The target is prophage P2a protein 33 from Bacilli, possibly just one domain of it.

Target sequence: MRAQKKPVVIEYEVFQDTVTCFNALQDKLRLDPLRVSYHDPDHPILKIETLEGTMTANIGDYIIKGVRGELYPCKPDIFKQTYDLLD

Starting nanobody, numbered sequentially along the chain: EVQLLESGGGEVQPGGSLRLSCAASGFTFSIALQSWYRQAPGKQREWVSTIFQRGGTSYAESVKGRFTISRDNAKNTLYLQMSSLRAEDTAVYYCAARASSDNSNRLRAYWGQGTLVTVKP

Every structure and outcome here is a model's prediction, and none comes from an experiment.

The first step makes two swaps in the binder, L33V in CDR1 and R54N in CDR2. Predicted binding afterwards is about unchanged. The shorter valine still rests against target Y38 but no longer reaches target F22, and binder F52 loses touch with F22 too. N54 gives up the arginine's salt bridge to target D27 and only grazes target D32 and P33. Those lost contacts seem dispensable at this stage, but nothing is gained, so the starting design remains the current lead.

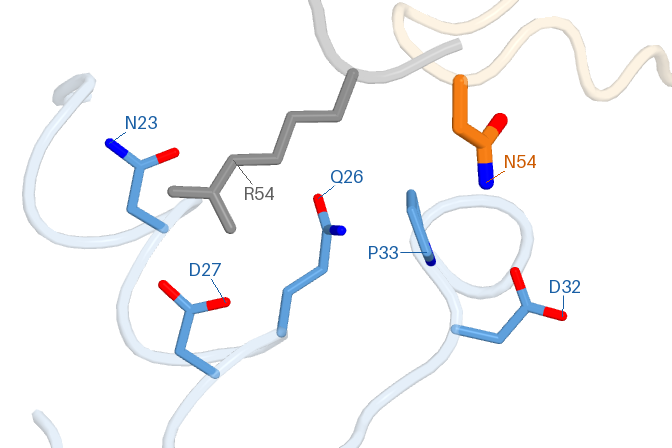
R54N near target N23, Q26, D27, D32 and P33, with the old side chain in gray, the new one in orange and target residues in blue. Here and below, any dashes link polar atoms that lie close in one sampled model; only those that persist from model to model count as bonds in the text.

Next is S58M in CDR2, and modeling suggests that the binder loses affinity. Serine just brushes target L34, so a longer hydrophobic side chain might look like a way to add packing. The variant has no reliable docked structure, however, and the contacts don't explain the loss. Serine stays.

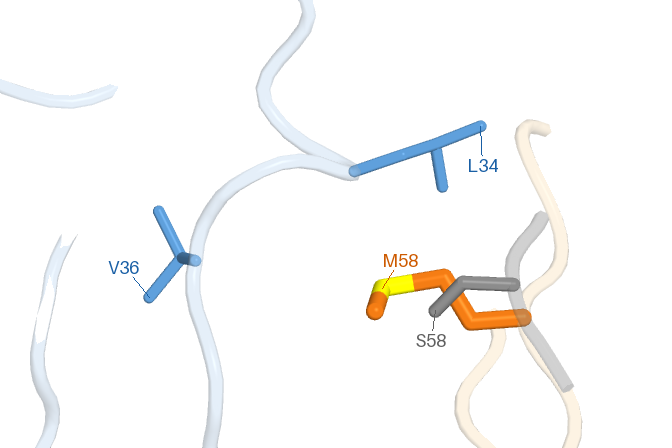
S58M beside target L34 and V36.

The variant combining R54H with the CDR3 swaps R98G and L107P behaves as a weaker binder in the model. In the current lead, R54 and R98 form salt bridges with target D27 and D17 respectively, while L107 lies against target D17, T18 and V19 and makes a backbone hydrogen bond with D17. Glycine has no side chain to replace the arginine, and proline has no backbone NH to donate. Either could hurt, but the variant can't be placed with confidence and the swaps can't be separated. All three are dropped.

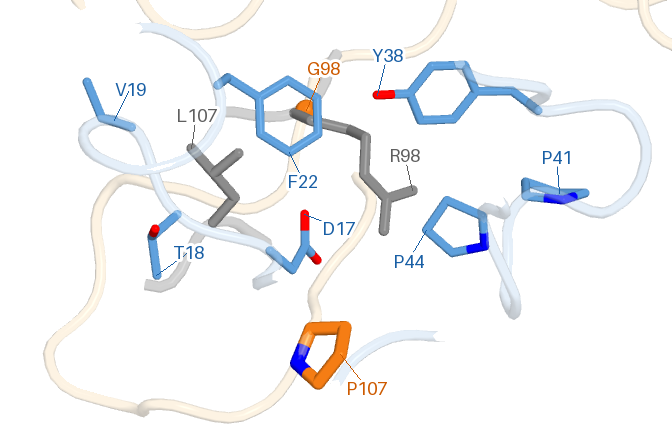
L107P and R98G laid onto the earlier pose, with target D17, T18, V19, Y38 and P41.

After R54S, R98T and S100L, predicted binding is reduced. The same two arginines go, this time for short polar residues that can't form their salt bridges. S100 in CDR3, which only skims target V19, becomes bulkier. No dependable complex emerges, so blaming the lost arginines is only an inference, and the current lead stands.

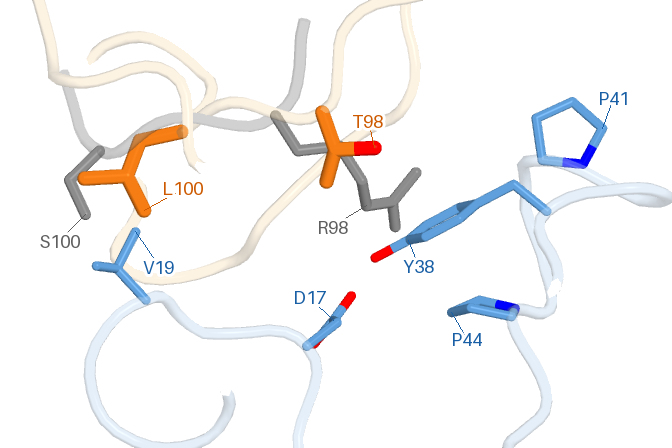
R98T and S100L with target D17, V19, Y38 and P41.

Upon R106P alone, in CDR3, modeling suggests a large gain in affinity. Position 106 hardly meets the target, brushing D17 and T18 as either arginine or proline. The change shows up nearby: binder N103 now makes backbone-to-backbone hydrogen bonds with target V19 and T20 and packs against V19. Meanwhile binder N105 eases off target T18, and binder L33 and F52 leave target F22. Proline restricts backbone rotation, so it probably favors a loop shape that presents N103 to the target. This variant becomes the current lead.

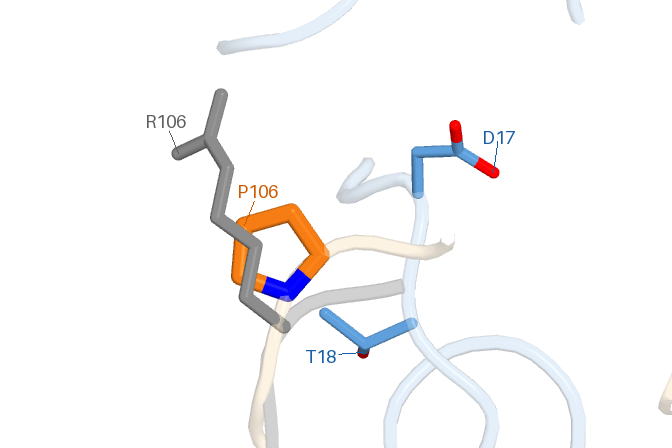
R106P next to target D17 and T18.

Variant N103R comes out as a much weaker binder in the prediction. The asparagine it replaces pairs through its backbone with target V19 and T20, and with arginine the model finds no convincing way to dock. A bulky, positively charged group may be hard to accommodate where the two backbones come so close. The swap is discarded.

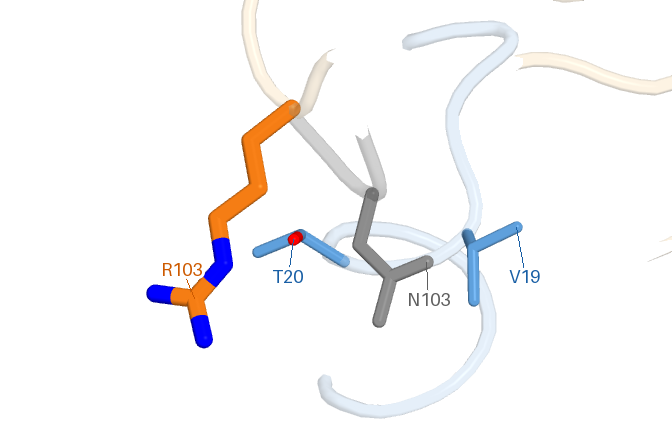
N103R overlaid on the earlier pose, beside target V19 and T20.

The next step combines A32V and L33V in CDR1 with P106R, and computed binding is reduced. Both valines pack against target F22, which looks useful. But with arginine back at 106, binder N103 loses its backbone pairing with target V19 and T20, and binder N105 takes over at V19, much as in the starting design. That reversal supports the idea that proline sets the loop's shape, although the valines' share in the outcome is unknown. The current lead keeps P106.

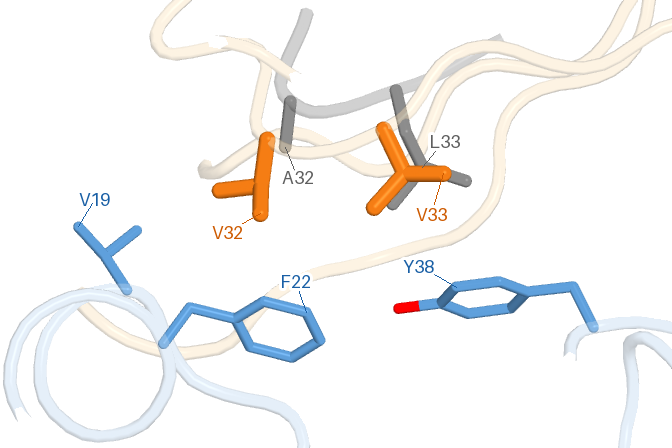
L33V and A32V with target V19, F22 and Y38.

With R54N, R98K and the CDR3 swap S104D, the model suggests a loss of affinity. In the current lead, R54 hydrogen bonds to target N23 and Q26 and pairs with target D27, whereas N54 merely grazes Q26. The other swaps look harmless: K98 keeps the contacts with target Y38 and P41 and adds a salt bridge to target D17, and D104 keeps the serine's hydrogen bond to target T20. Position 54 is the visible suspect, but R54N is tolerated in the first step, so the cause stays open. None of the three is kept.

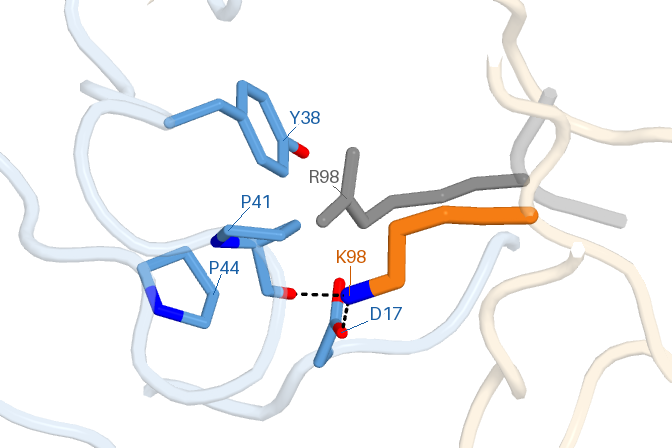
R98K among target D17, Y38, P41 and P44.

The variant with A32Y and R54D is predicted to be a far poorer binder. A small alanine that just reaches target V19 becomes a large aromatic residue, and the arginine paired with target D27 becomes an acid. Crowding and charge repulsion are both plausible, but there is no trustworthy structure to check them against. The current lead is unchanged.

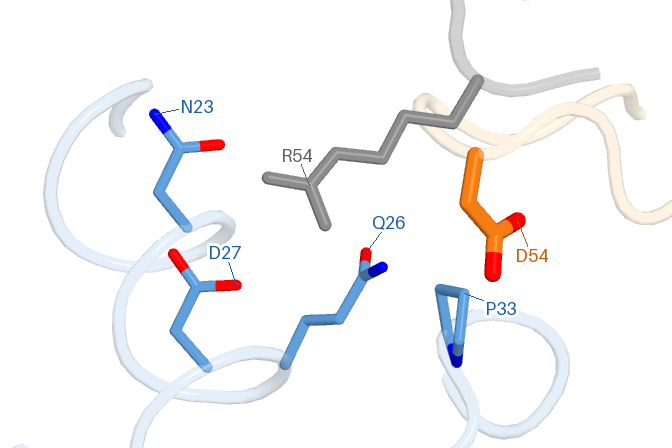
R54D near target N23, Q26, D27 and P33.

Predicted binding after L33F, N105S and L107R is sharply reduced. Both leucines meet aromatic residues in the current lead, L33 at target Y38 and L107 at target F22, and L107 also holds the backbone hydrogen bond to target D17. N105 by now makes only glancing contact. The variant doesn't settle into a clear binding mode. Putting a charge against F22 may be costly, as may the extra bulk at 33, and the set is dropped.

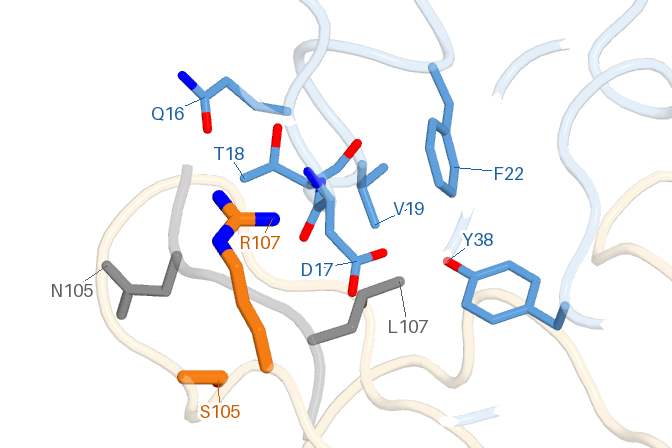
L107R and N105S placed on the earlier pose, with target D17, T18, V19 and F22.

Upon N103G, modeling suggests that the binder retains its affinity. Glycine loses the packing against target V19 but keeps the backbone hydrogen bonds to target V19 and T20. Since removing the whole side chain costs so little, this position appears to work through its main chain, and arginine's trouble probably comes from what it adds. With no gain to bank, the current lead keeps N103.

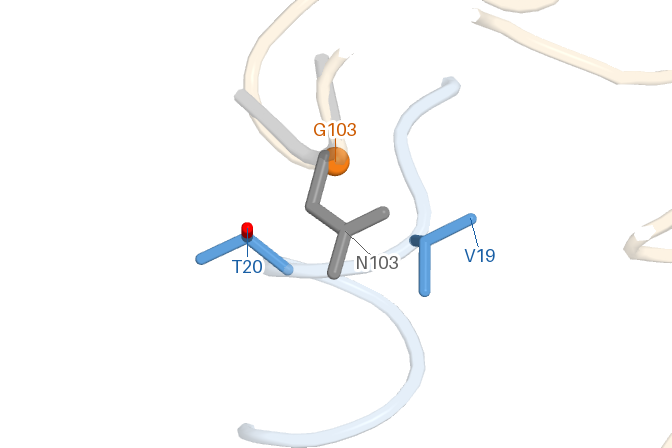
N103G beside target V19 and T20.

Pairing F52A in CDR2 with N103M gives a compromised binder in the model. Methionine preserves the backbone bonds to target V19 and T20 as well as the packing on V19, so a long side chain seems to fit at 103. F52 lies against target P33 and L34, while alanine reaches only L34, where binder T50 now joins it. Loss of the aromatic ring is the likelier cause, though it isn't tested alone. Neither swap carries forward.

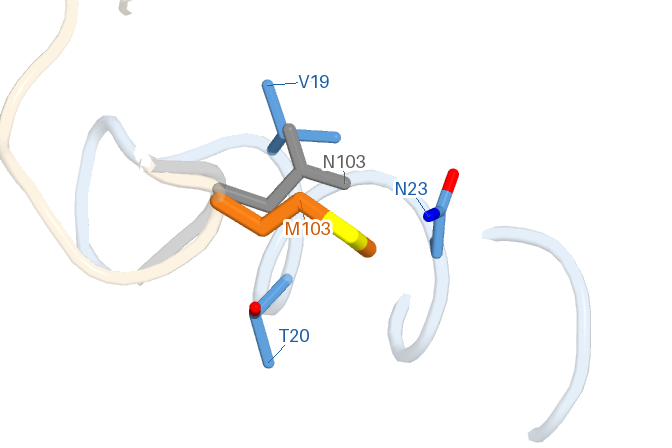
N103M with target V19, T20 and N23.

Computed binding after R98D and N105S is greatly reduced. R98 lies along target Y38 and hydrogen bonds to the backbone of target P41, while N105 only skirts target D17 and T18. Aspartate is much shorter than arginine, can't donate that hydrogen bond, and would put a negative charge near target D17. That makes R98D the more plausible culprit, but the model offers no reliable complex to confirm it. Both swaps are left behind.

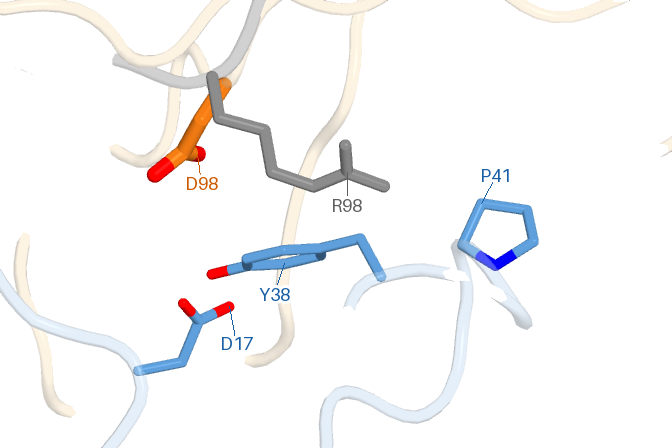
R98D laid onto the earlier pose, with target D17, Y38 and P41.

With S104Y and L107N, modeling suggests that the binder loses much of its affinity. A small serine that hydrogen bonds to target T20 gives way to a large ring, and the leucine resting on target D17 and F22 becomes polar. The variant's placement is uncertain and either swap could be responsible, though every replacement of L107 so far comes with a predicted loss. The current lead holds.

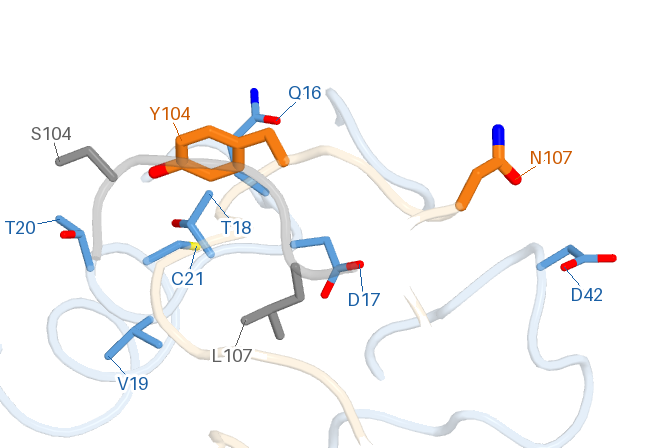
L107N and S104Y overlaid on the earlier pose, with target D17, T18, V19 and T20.

The variant with Q53N and S58E, both in CDR2, behaves as an improved binder in the model. Position 53 has no consistent contact with the target before or after. At 58, a serine that scarcely reaches target L34 becomes a glutamate that lies along target R35 and forms a salt bridge with it. Binder F52 shifts from target P33 to V36, and the hydrogen bonds from binder R54 to target Q26 and from binder S104 to target T20 disappear. The new charge pair is the natural explanation, and one that methionine couldn't offer, but Q53N may contribute indirectly. Both swaps join R106P in the current lead.

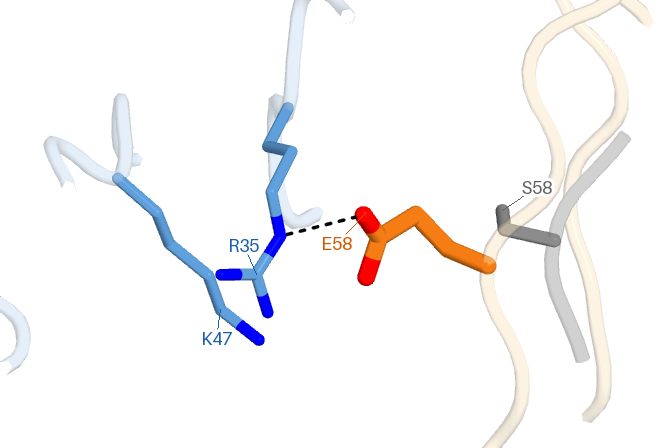
S58E with target R35 and K47.

After A32Y and the CDR3 swap N105D, predicted binding is far weaker. Where alanine only skims target V19, Y32 packs against target F22 and L34 and hydrogen bonds to target Q26. D105 stays at the fringe, near target D17, T18 and V19. These contacts look favorable if anything and don't account for the result. The pair is not adopted.

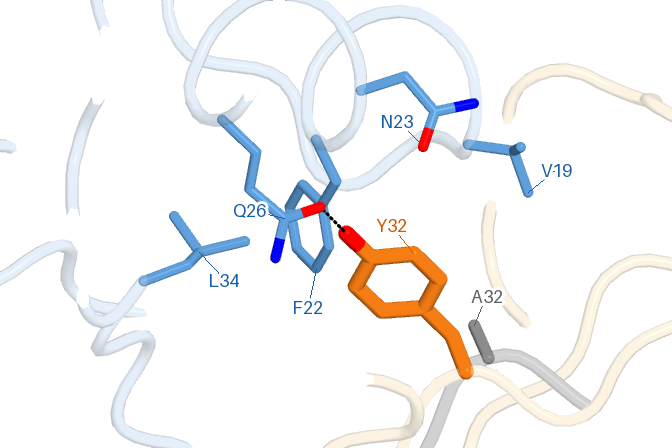
A32Y among target V19, F22, N23, Q26 and L34.

Upon N105D on its own, modeling suggests that affinity stays about the same. Asparagine and aspartate both make only light contact with target D17 and T18, so the added charge seems to matter little. That points to the tyrosine, alone or together with D105, as the problem in the previous step. The current lead stays as it is.

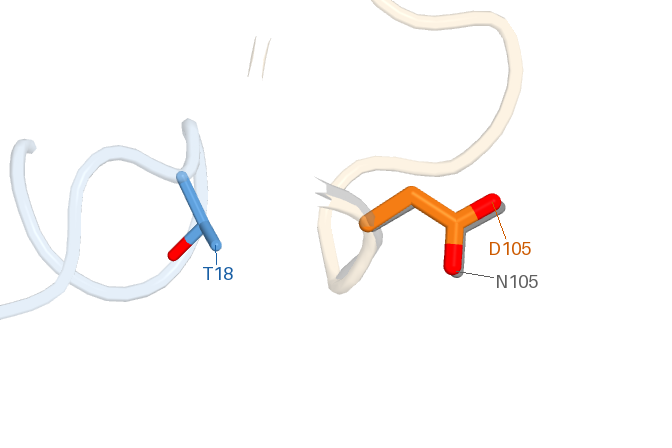
N105D next to target T18.

The variant with A32Y, R54D and N105D is computed to be a better binder. Y32 packs against target F22, L34 and V36 and hydrogen bonds to the backbone of L34. Position 54 leaves target N23, Q26 and D27 and, as aspartate, forms a salt bridge with target R35. Binder F52 moves from target V36 onto R35, while binder E58 stops packing on R35 and binder W47 on target Y38. D105 remains peripheral.

Only R54D separates this from the A32Y and N105D variant, so it makes the difference in this background, perhaps by drawing CDR2 toward target R35 and letting the tyrosine seat differently. Yet A32Y with R54D fares very badly in the model when Q53N, S58E and N105D are absent, so the value of these swaps appears to depend on their company. A32Y, R54D and N105D all enter the current lead.

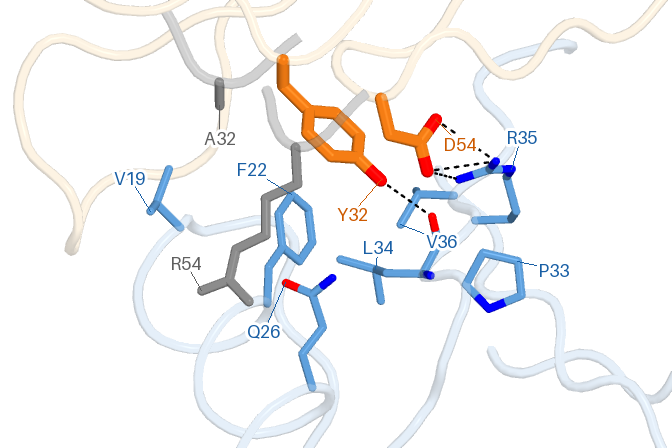
A32Y and R54D with target F22, Q26, L34, R35 and V36.

Predicted binding after F52D, R98I and P106E is sharply reduced. D52 gives up the ring's packing on target R35 and only grazes target P33 and L34. I98 still meets target Y38 but loses the hydrogen bond to the backbone of target P41. E106 hardly reaches the target, yet binder N103 loses its backbone bond with target V19 and binder D105 takes its place, echoing the earlier removal of proline. Binder Y32 also loses its hydrogen bond to target L34, and binder D54 its salt bridge with R35. No single swap can be blamed, and none is kept.

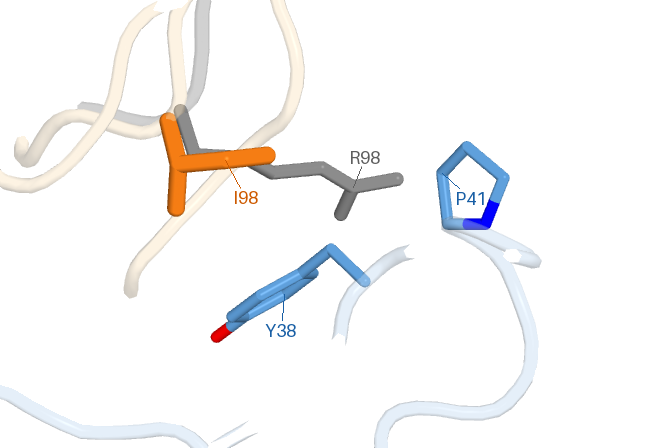
R98I beside target Y38 and P41.

The best design overall carries A32Y, Q53N, R54D, S58E, N105D and R106P. It is predicted to bind far better than the starting nanobody, and its interface is modeled with confidence.

Final sequence: EVQLLESGGGEVQPGGSLRLSCAASGFTFSIYLQSWYRQAPGKQREWVSTIFNDGGTEYAESVKGRFTISRDNAKNTLYLQMSSLRAEDTAVYYCAARASSDNSDPLRAYWGQGTLVTVKP

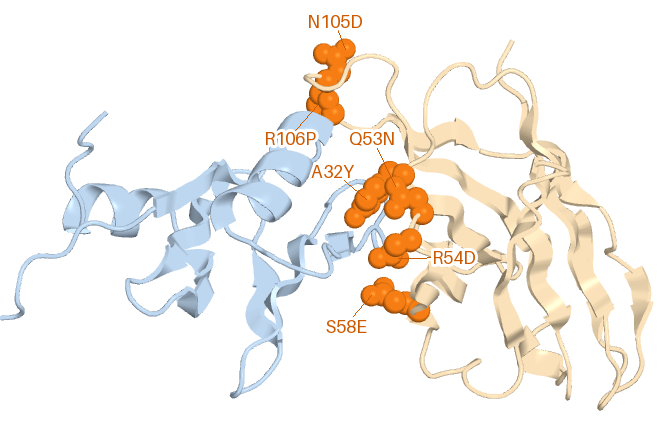
The whole final complex, with the target in pale blue, the binder in pale orange and the side chains that differ from the start as orange spheres.

For this target, the predictions favor a CDR3 that pairs backbone to backbone with target D17, V19 and T20, through binder L107 and N103. Proline at 106 is the clearest single gain, apparently because it shapes that loop. Position 103 accepts asparagine or glycine but not arginine, and 105 accepts asparagine or aspartate. Leucine at 107, against target F22, and arginine at 98, against target Y38 and P41, look worth keeping: every variant replacing either is predicted to be weaker, though always with other swaps present. Binder L33 and the framework residues Y37, W47 and W111 complete the packing around target Y38, H39 and P41, but those three framework positions are untested.

In CDR2, the predictions favor an aromatic residue at 52 with acids at 54 and 58. In the final model, binder F52 and D54 engage target R35, and binder E58 pairs with target K47. Tyrosine at binder position 32 fills the hydrophobic patch of target F22, L34 and V36, but is favored only in the background that has both acids. The things to avoid, on these predictions, are adding that tyrosine without its partners, giving up P106, shrinking F52 or R98, and putting a polar or charged side chain at 107.